Designing a minibinder against translationally-controlled tumor protein homolog 1

Our target is translationally-controlled tumor protein homolog 1: MRVFKDIVGYSHDELCSDAYPMTEINNGLIYEVQAKMVTIDLDVKVNTGANAASEETEEDEGVDNAGSKQVINVVDAMRLVETSFDKKSYTGYIKAYMKEVLAKLADNNPSRVDAFKKDAADFVKSVLGKFDEYKFYTGENMDADGHVALMYYKPGEVDPIFLYFKDGLESVKY

We start from this 69-residue binder: GKPPSEMNVEEKINMIMRIIYEFQDILDEVEAEAGGKPLSEEELAQDERDIQRFRPSWLRRLEREAAAQ

Co-folded model of the target and the binder:
């Protein structure tokens, strides 16, 4: 299993892993991760029996029946945090983020620079053209300078898709 | 072009700033198209200030190392 960590900013948050179906799209610019709505048990268990601990309300008696909830598996596993943008704030964010990525590429992989610029611009154009279809997620530490993943749903589907900038991540094998 | 390993610090900075200016121009055009109107002079001036203030993390590290000499 490989875990993909943010390389921009301070956090080095774990943002995704290949334990979930992952492909590369947009000429290798984007990791596309297929997430899934899953049911998890809440950590709190209701004591069984008719003892004094049952002073709790009727809602506690229903906790076993509601002792689970549906979450997005990738969000739960990576402790991702939803954030919000409008077109203007996202464009400001992505201009700043891409300067750091380009500075790294120019130093470490200069042959990648021209393709990255073209493909990133095309991707941002696509996002702005369908902006209301996306939600945005930071890593656990909510690093404002770091990687912000995008999420959307295909028409008629309940399982979301996450998009990550490959050049903003490094993988670690566990 | 000349590989970064053969560039001095000034050459690397100039290369990076050229790349960043070119990309910011591209993204400014993308933003203007999405908004259906040209960016204002103030918006372009803010983008210029942001580029002028940008210092890549590797440069900041080199400057800290040099100051510690």
């Amino acid at each position: 299993m490989r875990v993909f960590k943010d390389i921009v900013g301070y956090s080095h948050d774990e943002l995704c892993s290949d334990a979930y179906p992952m492909t590369e799209i947009n000429n290798g610019l984007i990791y596309e991760v297929q997430a899934k709505m899953v049911t998890i048990d809440l950590d709190v268990k209701v004591n069984t029996g008719a003892n004094a601990a049952s002073e709790e309300t009727e809602e506690d008696e229903g906790v076993d029946n509601a002792g689970s909830k549906q979450v997005i598996n990738v969000v739960d596993a990576m402790r991702l945090v939803e954030t919000s943008f409008d077109k203007k704030s996202y464009t400001g964010y992505i201009k700043a983020y891409m300067k750091e990525v380009l500075a790294k590429l120019a130093d470490n992989n200069p042959s990648r620079v021209d393709a990255f610029k073209k493909d990133a611009a095309d991707f941002v154009k696509s996002v702005l053209g369908k902006f209301d279809e996306y939600k945005f997620y930071t890593g656990e530490n909510m690093d404002a300078d770091g990687h912000v993943a995008l999420m959307y749903y295909k028409p008629g589907e309940v399982d979301p898709i996450f998009l990550y900038f490959k050049d903003g991540l490094e993988s670690v094998k566990y | 072009g000349k590989p970064p390993s053969e560039m001095n610090v000034e050459e690397k900075i100039n290369m990076i700033m050229r790349i960043i200016y070119e990309f910011q121009d591209i993204l400014d055009e993308v933003e203007a198209e999405a908004g259906g109107k040209p960016l204002s002079e103030e918006e372009l001036a803010q983008d210029e200030r942001d580029i002028q203030r940008f210092r890549p993390s590797w440069l900041r590290r080199l400057e800290r190392e040099a100051a510690a000499q």

The site is a helical surface of the target, where hydrophobic residues such as Met98, Leu102 and Val124 lie among Lys95, Lys99, Lys117 and Lys125. The binder's first helix supplies most of the contacts, with its second helix alongside. Every structure and binding effect here is a model prediction, and experiments might show something different. Each round makes substitutions in the binder and is compared with the baseline, the best design so far.

We begin with E22K and F54N, which bring a large loss of predicted affinity. Binder Glu22 forms a salt bridge with target Lys117, and Phe54 rests against target Lys99, Glu100 and Ala103. Neither replacement keeps a lasting contact. Charge reversal and lost hydrophobic surface could both be responsible.

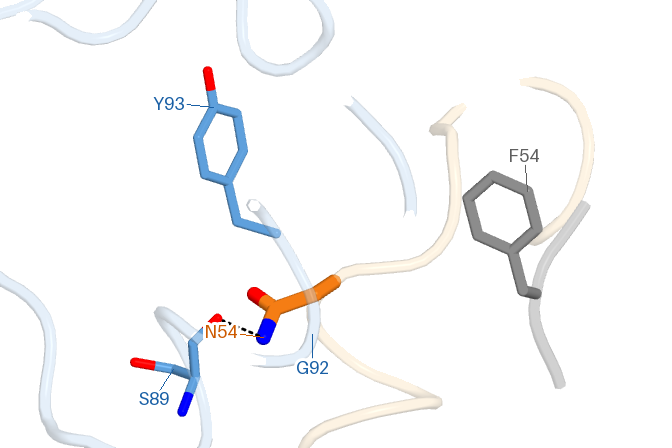
F54N near target Ser89, Gly92 and Tyr93, with the old binder overlaid on the new pose; in close-ups the old side chain is gray, the new one orange and the target blue. Here and below, any dashes link polar atoms that lie close in one sampled model; only those that persist from model to model count as bonds in the text.

After P4I and I26M, predicted binding is on par with the baseline. In the binder's opening loop, isoleucine meets target Pro110 just as proline does. On the first helix, Met26 reaches target Lys117 and Ala121, where Ile26 only grazes the alanine. The extra contact brings no evident benefit.

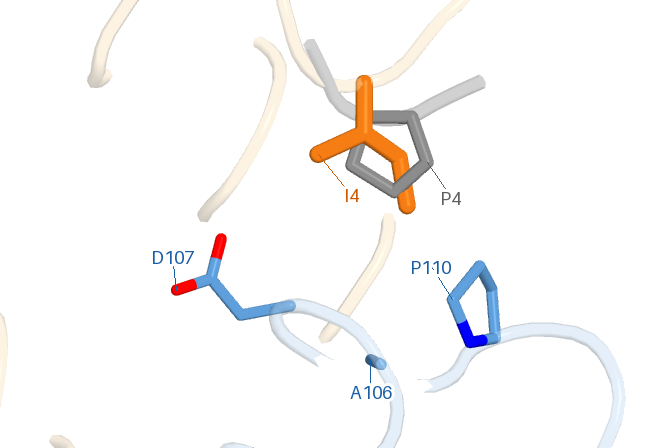
P4I beside target Ala106, Asp107 and Pro110.

Round three tries L27Y and E43W, and computed binding goes down. Binder Leu27 lies against target Lys95, and tyrosine extends to Thr91, Ile94 and Val124 as well. But Trp43, on the second helix, gives up the salt bridge to target Lys88, and binder Asp28 and Glu31 lose theirs to Lys95 and Lys88, respectively. Those losses may outweigh the added packing.

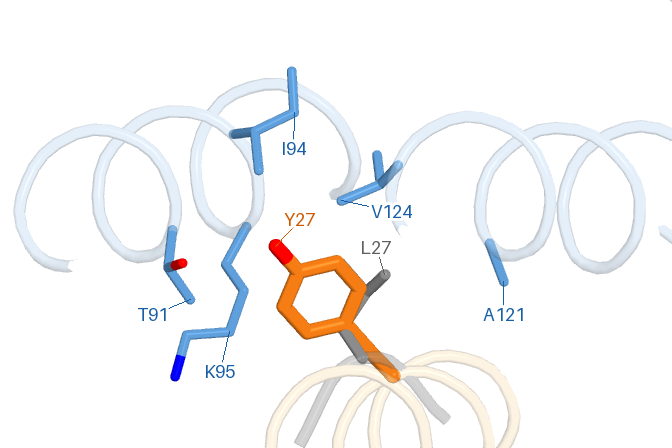
L27Y among target Thr91, Ile94, Lys95, Ala121 and Val124.

With M15Y and D47E, the binder is expected to hold the target about as avidly as the baseline. Tyrosine takes over methionine's contact with target Ala106. On the second helix, glutamate keeps aspartate's salt bridge to target Lys95, suggesting that the length of this acid is flexible.

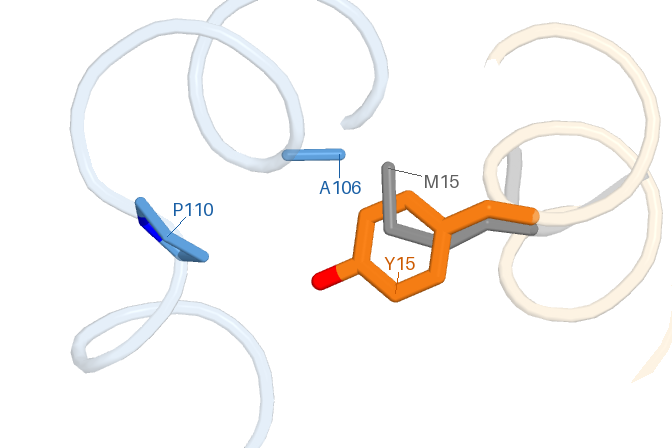
M15Y beside target Ala106 and Pro110.

If the binder takes on D28N and D47Q, the model predicts impaired engagement. Both remove a negative charge facing target Lys95. Asn28 manages a hydrogen bond in place of a salt bridge, while Gln47 hardly reaches the lysine. Binder Gln24 also loses its hydrogen bond to target Lys99. Amides seem to be poor stand-ins for this pair of acids.

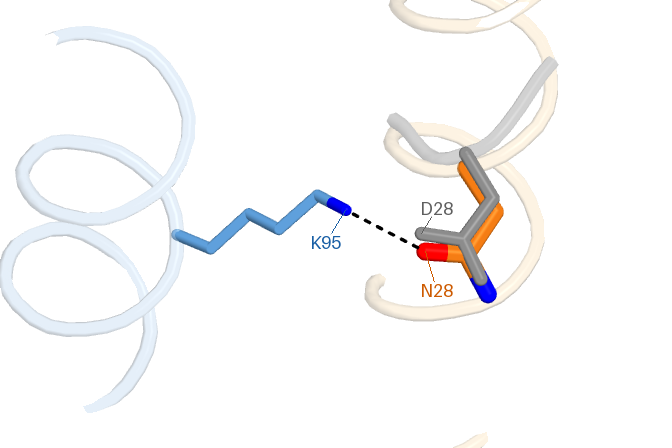
D28N beside target Lys95.

For M15F with D47M, predicted affinity falls sharply. The model cannot place this binder reliably, so we have no new contacts to read. Methionine cannot form the salt bridge to target Lys95, and since position 15 accepts an aromatic ring in round four, the missing acid is the likelier cause.

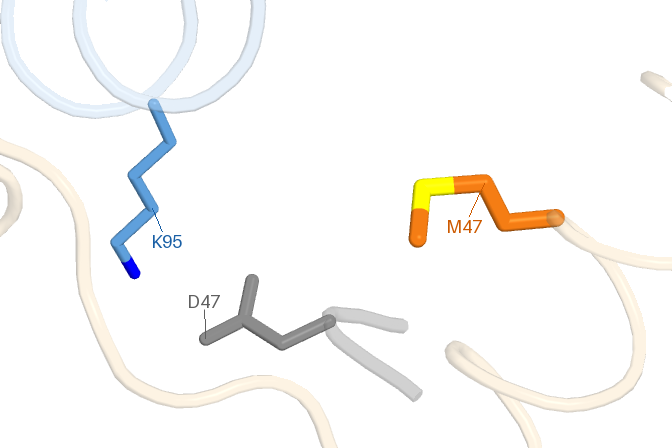
D47M near target Lys95, with the variant overlaid on the earlier design's pose.

L39W and R55Q give a large predicted loss. In the loop between the binder's helices, tryptophan only brushes target Lys88 and Lys95, much as leucine brushes Lys95. Position 55 has no lasting target contact either way. Yet binder Glu31 loses its bridge to Lys88 and Asp47 its bridge to Lys95, so the effect may be indirect.

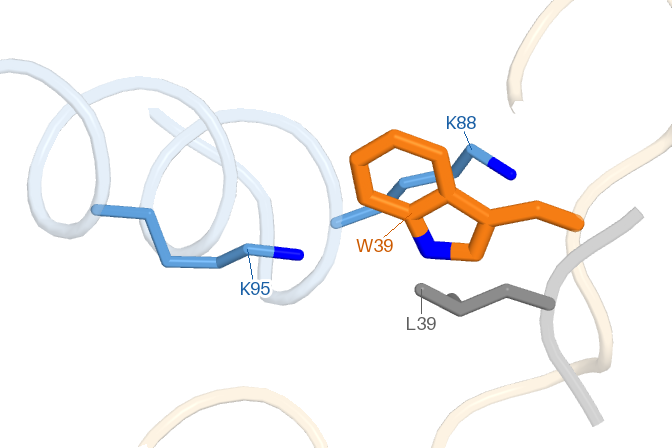
L39W near target Lys88 and Lys95, with the old binder overlaid on the new pose.

Modelled binding after E43W and D47Y is far worse than the baseline's, and the binder's placement is uncertain. Bulky aromatics replace the second-helix acids that pair with target Lys88 and Lys95. Lost charge and crowding are both plausible causes.

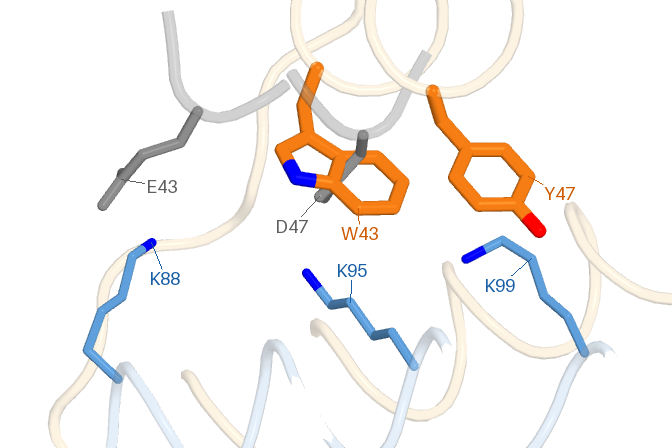
E43W and D47Y near target Lys88, Lys95 and Lys99, with the variant overlaid on the earlier design's pose.

Next come I19F and I51Q, and predicted binding drops steeply. Binder Ile19 fits against target Leu102 and Val113, whereas phenylalanine meets Met98, Leu102 and Lys117. Gln51 gains a hydrogen bond to target Lys99, which isoleucine only skims. But the binder shifts, separating its Phe23 from Leu102 and its Glu22 from Lys117. The ring may be too large for this spot.

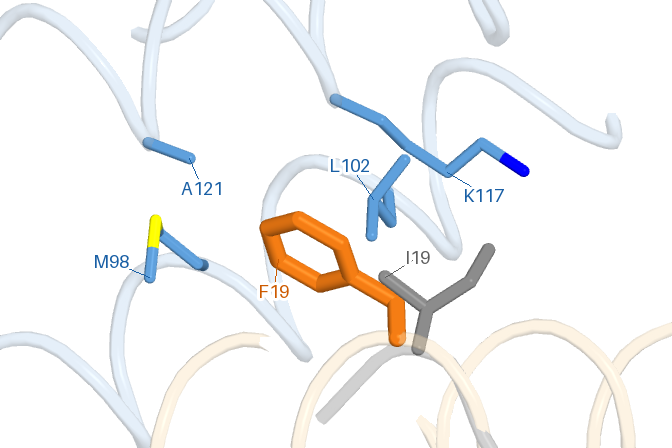
I19F among target Met98, Leu102, Lys117 and Ala121, with the old binder overlaid on the new pose.

With I16V and S57R, the binder is predicted to bind more avidly than the baseline. The smaller valine keeps isoleucine's contact with target Ala103. Binder Ser57 grazes target Glu100, and arginine offers a complementary charge, though it makes no persistent contact in this round's model. The contacts leave the gain unexplained. Both substitutions join the baseline.

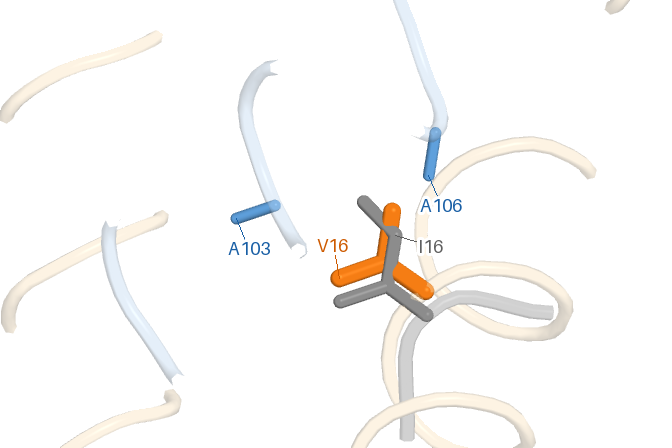
I16V beside target Ala103 and Ala106.

If this new baseline takes on I51L and F54M, its predicted engagement is enhanced. Leu51 loses isoleucine's faint contact with target Lys99. Met54 lies against target Ala96 and Lys99, where phenylalanine meets Lys99 and Glu100. Binder Ile20 gains contact with target Leu102 and Ala103, and Phe23 with Phe116, although Arg61 loses a bridge to Glu100. Perhaps flexible methionine lets the first helix settle more snugly, but we cannot separate the two substitutions. Both are carried forward.

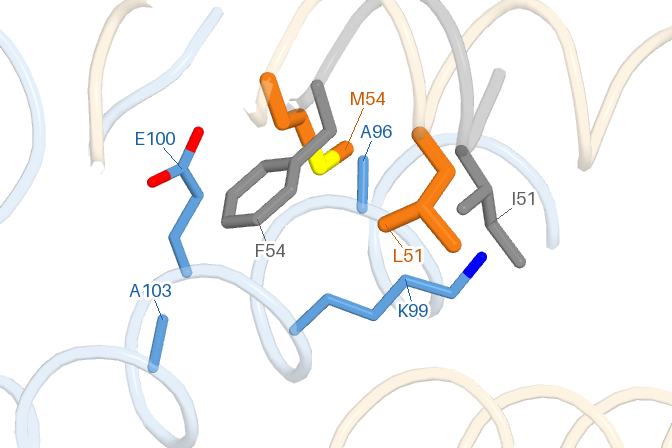
F54M and I51L near target Ala96, Lys99, Glu100 and Ala103.

For Q24E with S40T, computed affinity roughly matches the baseline. Glu24 trades glutamine's hydrogen bond to target Lys99 for salt bridges to Lys95 and Lys99, while loop position 40 stays out of steady contact. With acids already surrounding Lys95, another may add little.

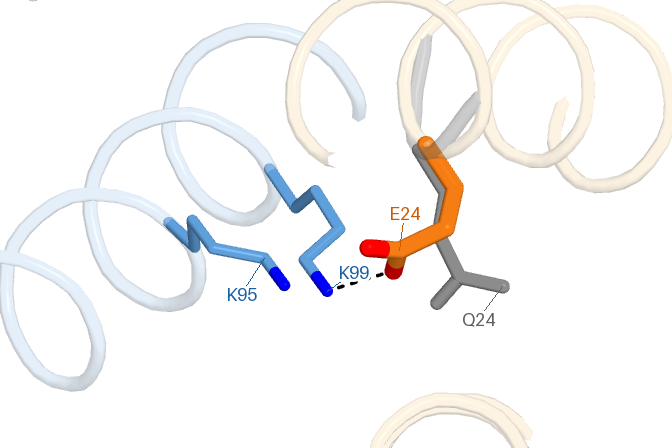
Q24E beside target Lys95 and Lys99.

N8S and L62F yield parity in predicted affinity. Position 8, in the binder's opening loop, has no regular partner on the target before or after. On the second helix, Phe62 leans on target Asp107 as leucine does, so this spot appears to tolerate either shape.

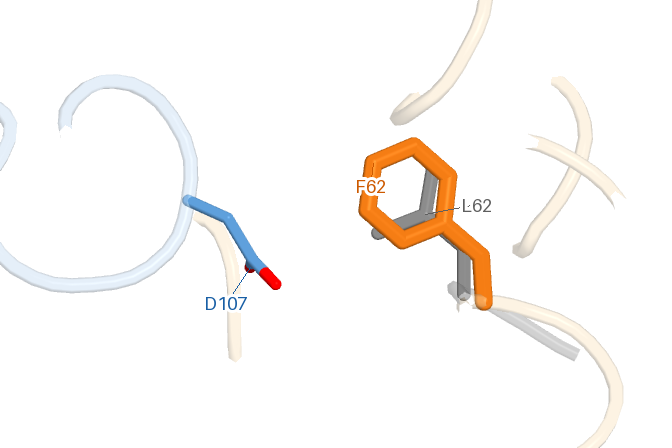
L62F beside target Asp107.

After E22A and Q24E, predicted binding is again level with the baseline. Binder Ala22 gives up the salt bridge to target Lys117, and Glu24 again pairs with target Lys95 and Lys99. Since Q24E shows no benefit in round twelve, the Lys117 bridge looks dispensable, at least alongside Glu24.

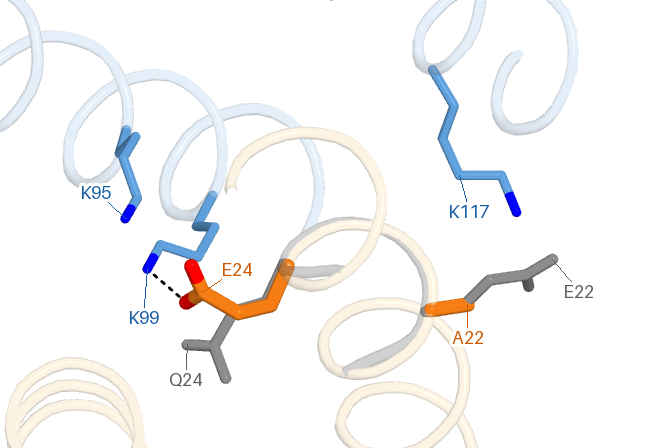
Q24E and E22A near target Lys95, Lys99 and Lys117.

With K12E and E22Y, computed binding is far down, and no dependable placement emerges. Binder Lys12 normally pairs with target Asp107, so glutamate would set like charges together. Tyrosine removes the bridge to target Lys117, but so does the tolerated alanine. That points toward the charge reversal or tyrosine's bulk.

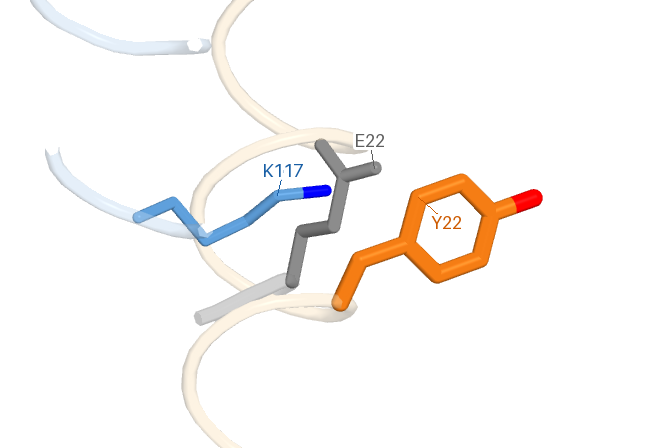
E22Y near target Lys117.

The best design comes from round eleven. It carries I16V, I51L, F54M and S57R, and is predicted to bind far better than the starting binder: GKPPSEMNVEEKINMVMRIIYEFQDILDEVEAEAGGKPLSEEELAQDERDLQRMRPRWLRRLEREAAAQ

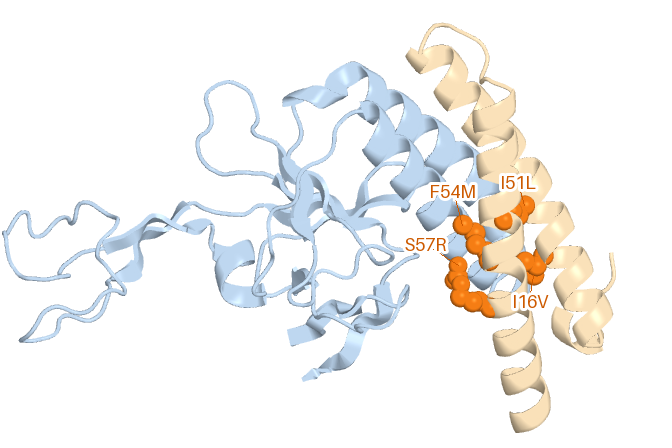
The whole final complex, with the target pale blue, the binder pale orange and side chains that differ from the start as orange spheres.

So what does this target want? The predictions favor a hydrophobic stripe along the binder's first helix. Val16 meets target Ala103, while Ile19, Ile20 and Phe23 gather around target Leu102, and Leu27, Val30 and Ala34 continue the stripe. On the second helix, Met54 and Trp58 cover target Lys99.

Around that core, they favor complementary charges. Binder Asp28, Glu31 and Asp47 converge on target Lys95, and every variant lacking an acid at position 47 fares worse, though always with a second substitution. Binder Lys12 pairs with target Asp107, and in the final model Arg57 does reach target Glu100.

Binder positions 4, 24 and 62 look forgiving. The predictions argue against reversing interface charges, stripping the acids around target Lys95, enlarging binder Ile19 to an aromatic, or putting a small polar residue at position 54. Each warning rests on paired substitutions, and added contacts alone do not promise better predicted binding.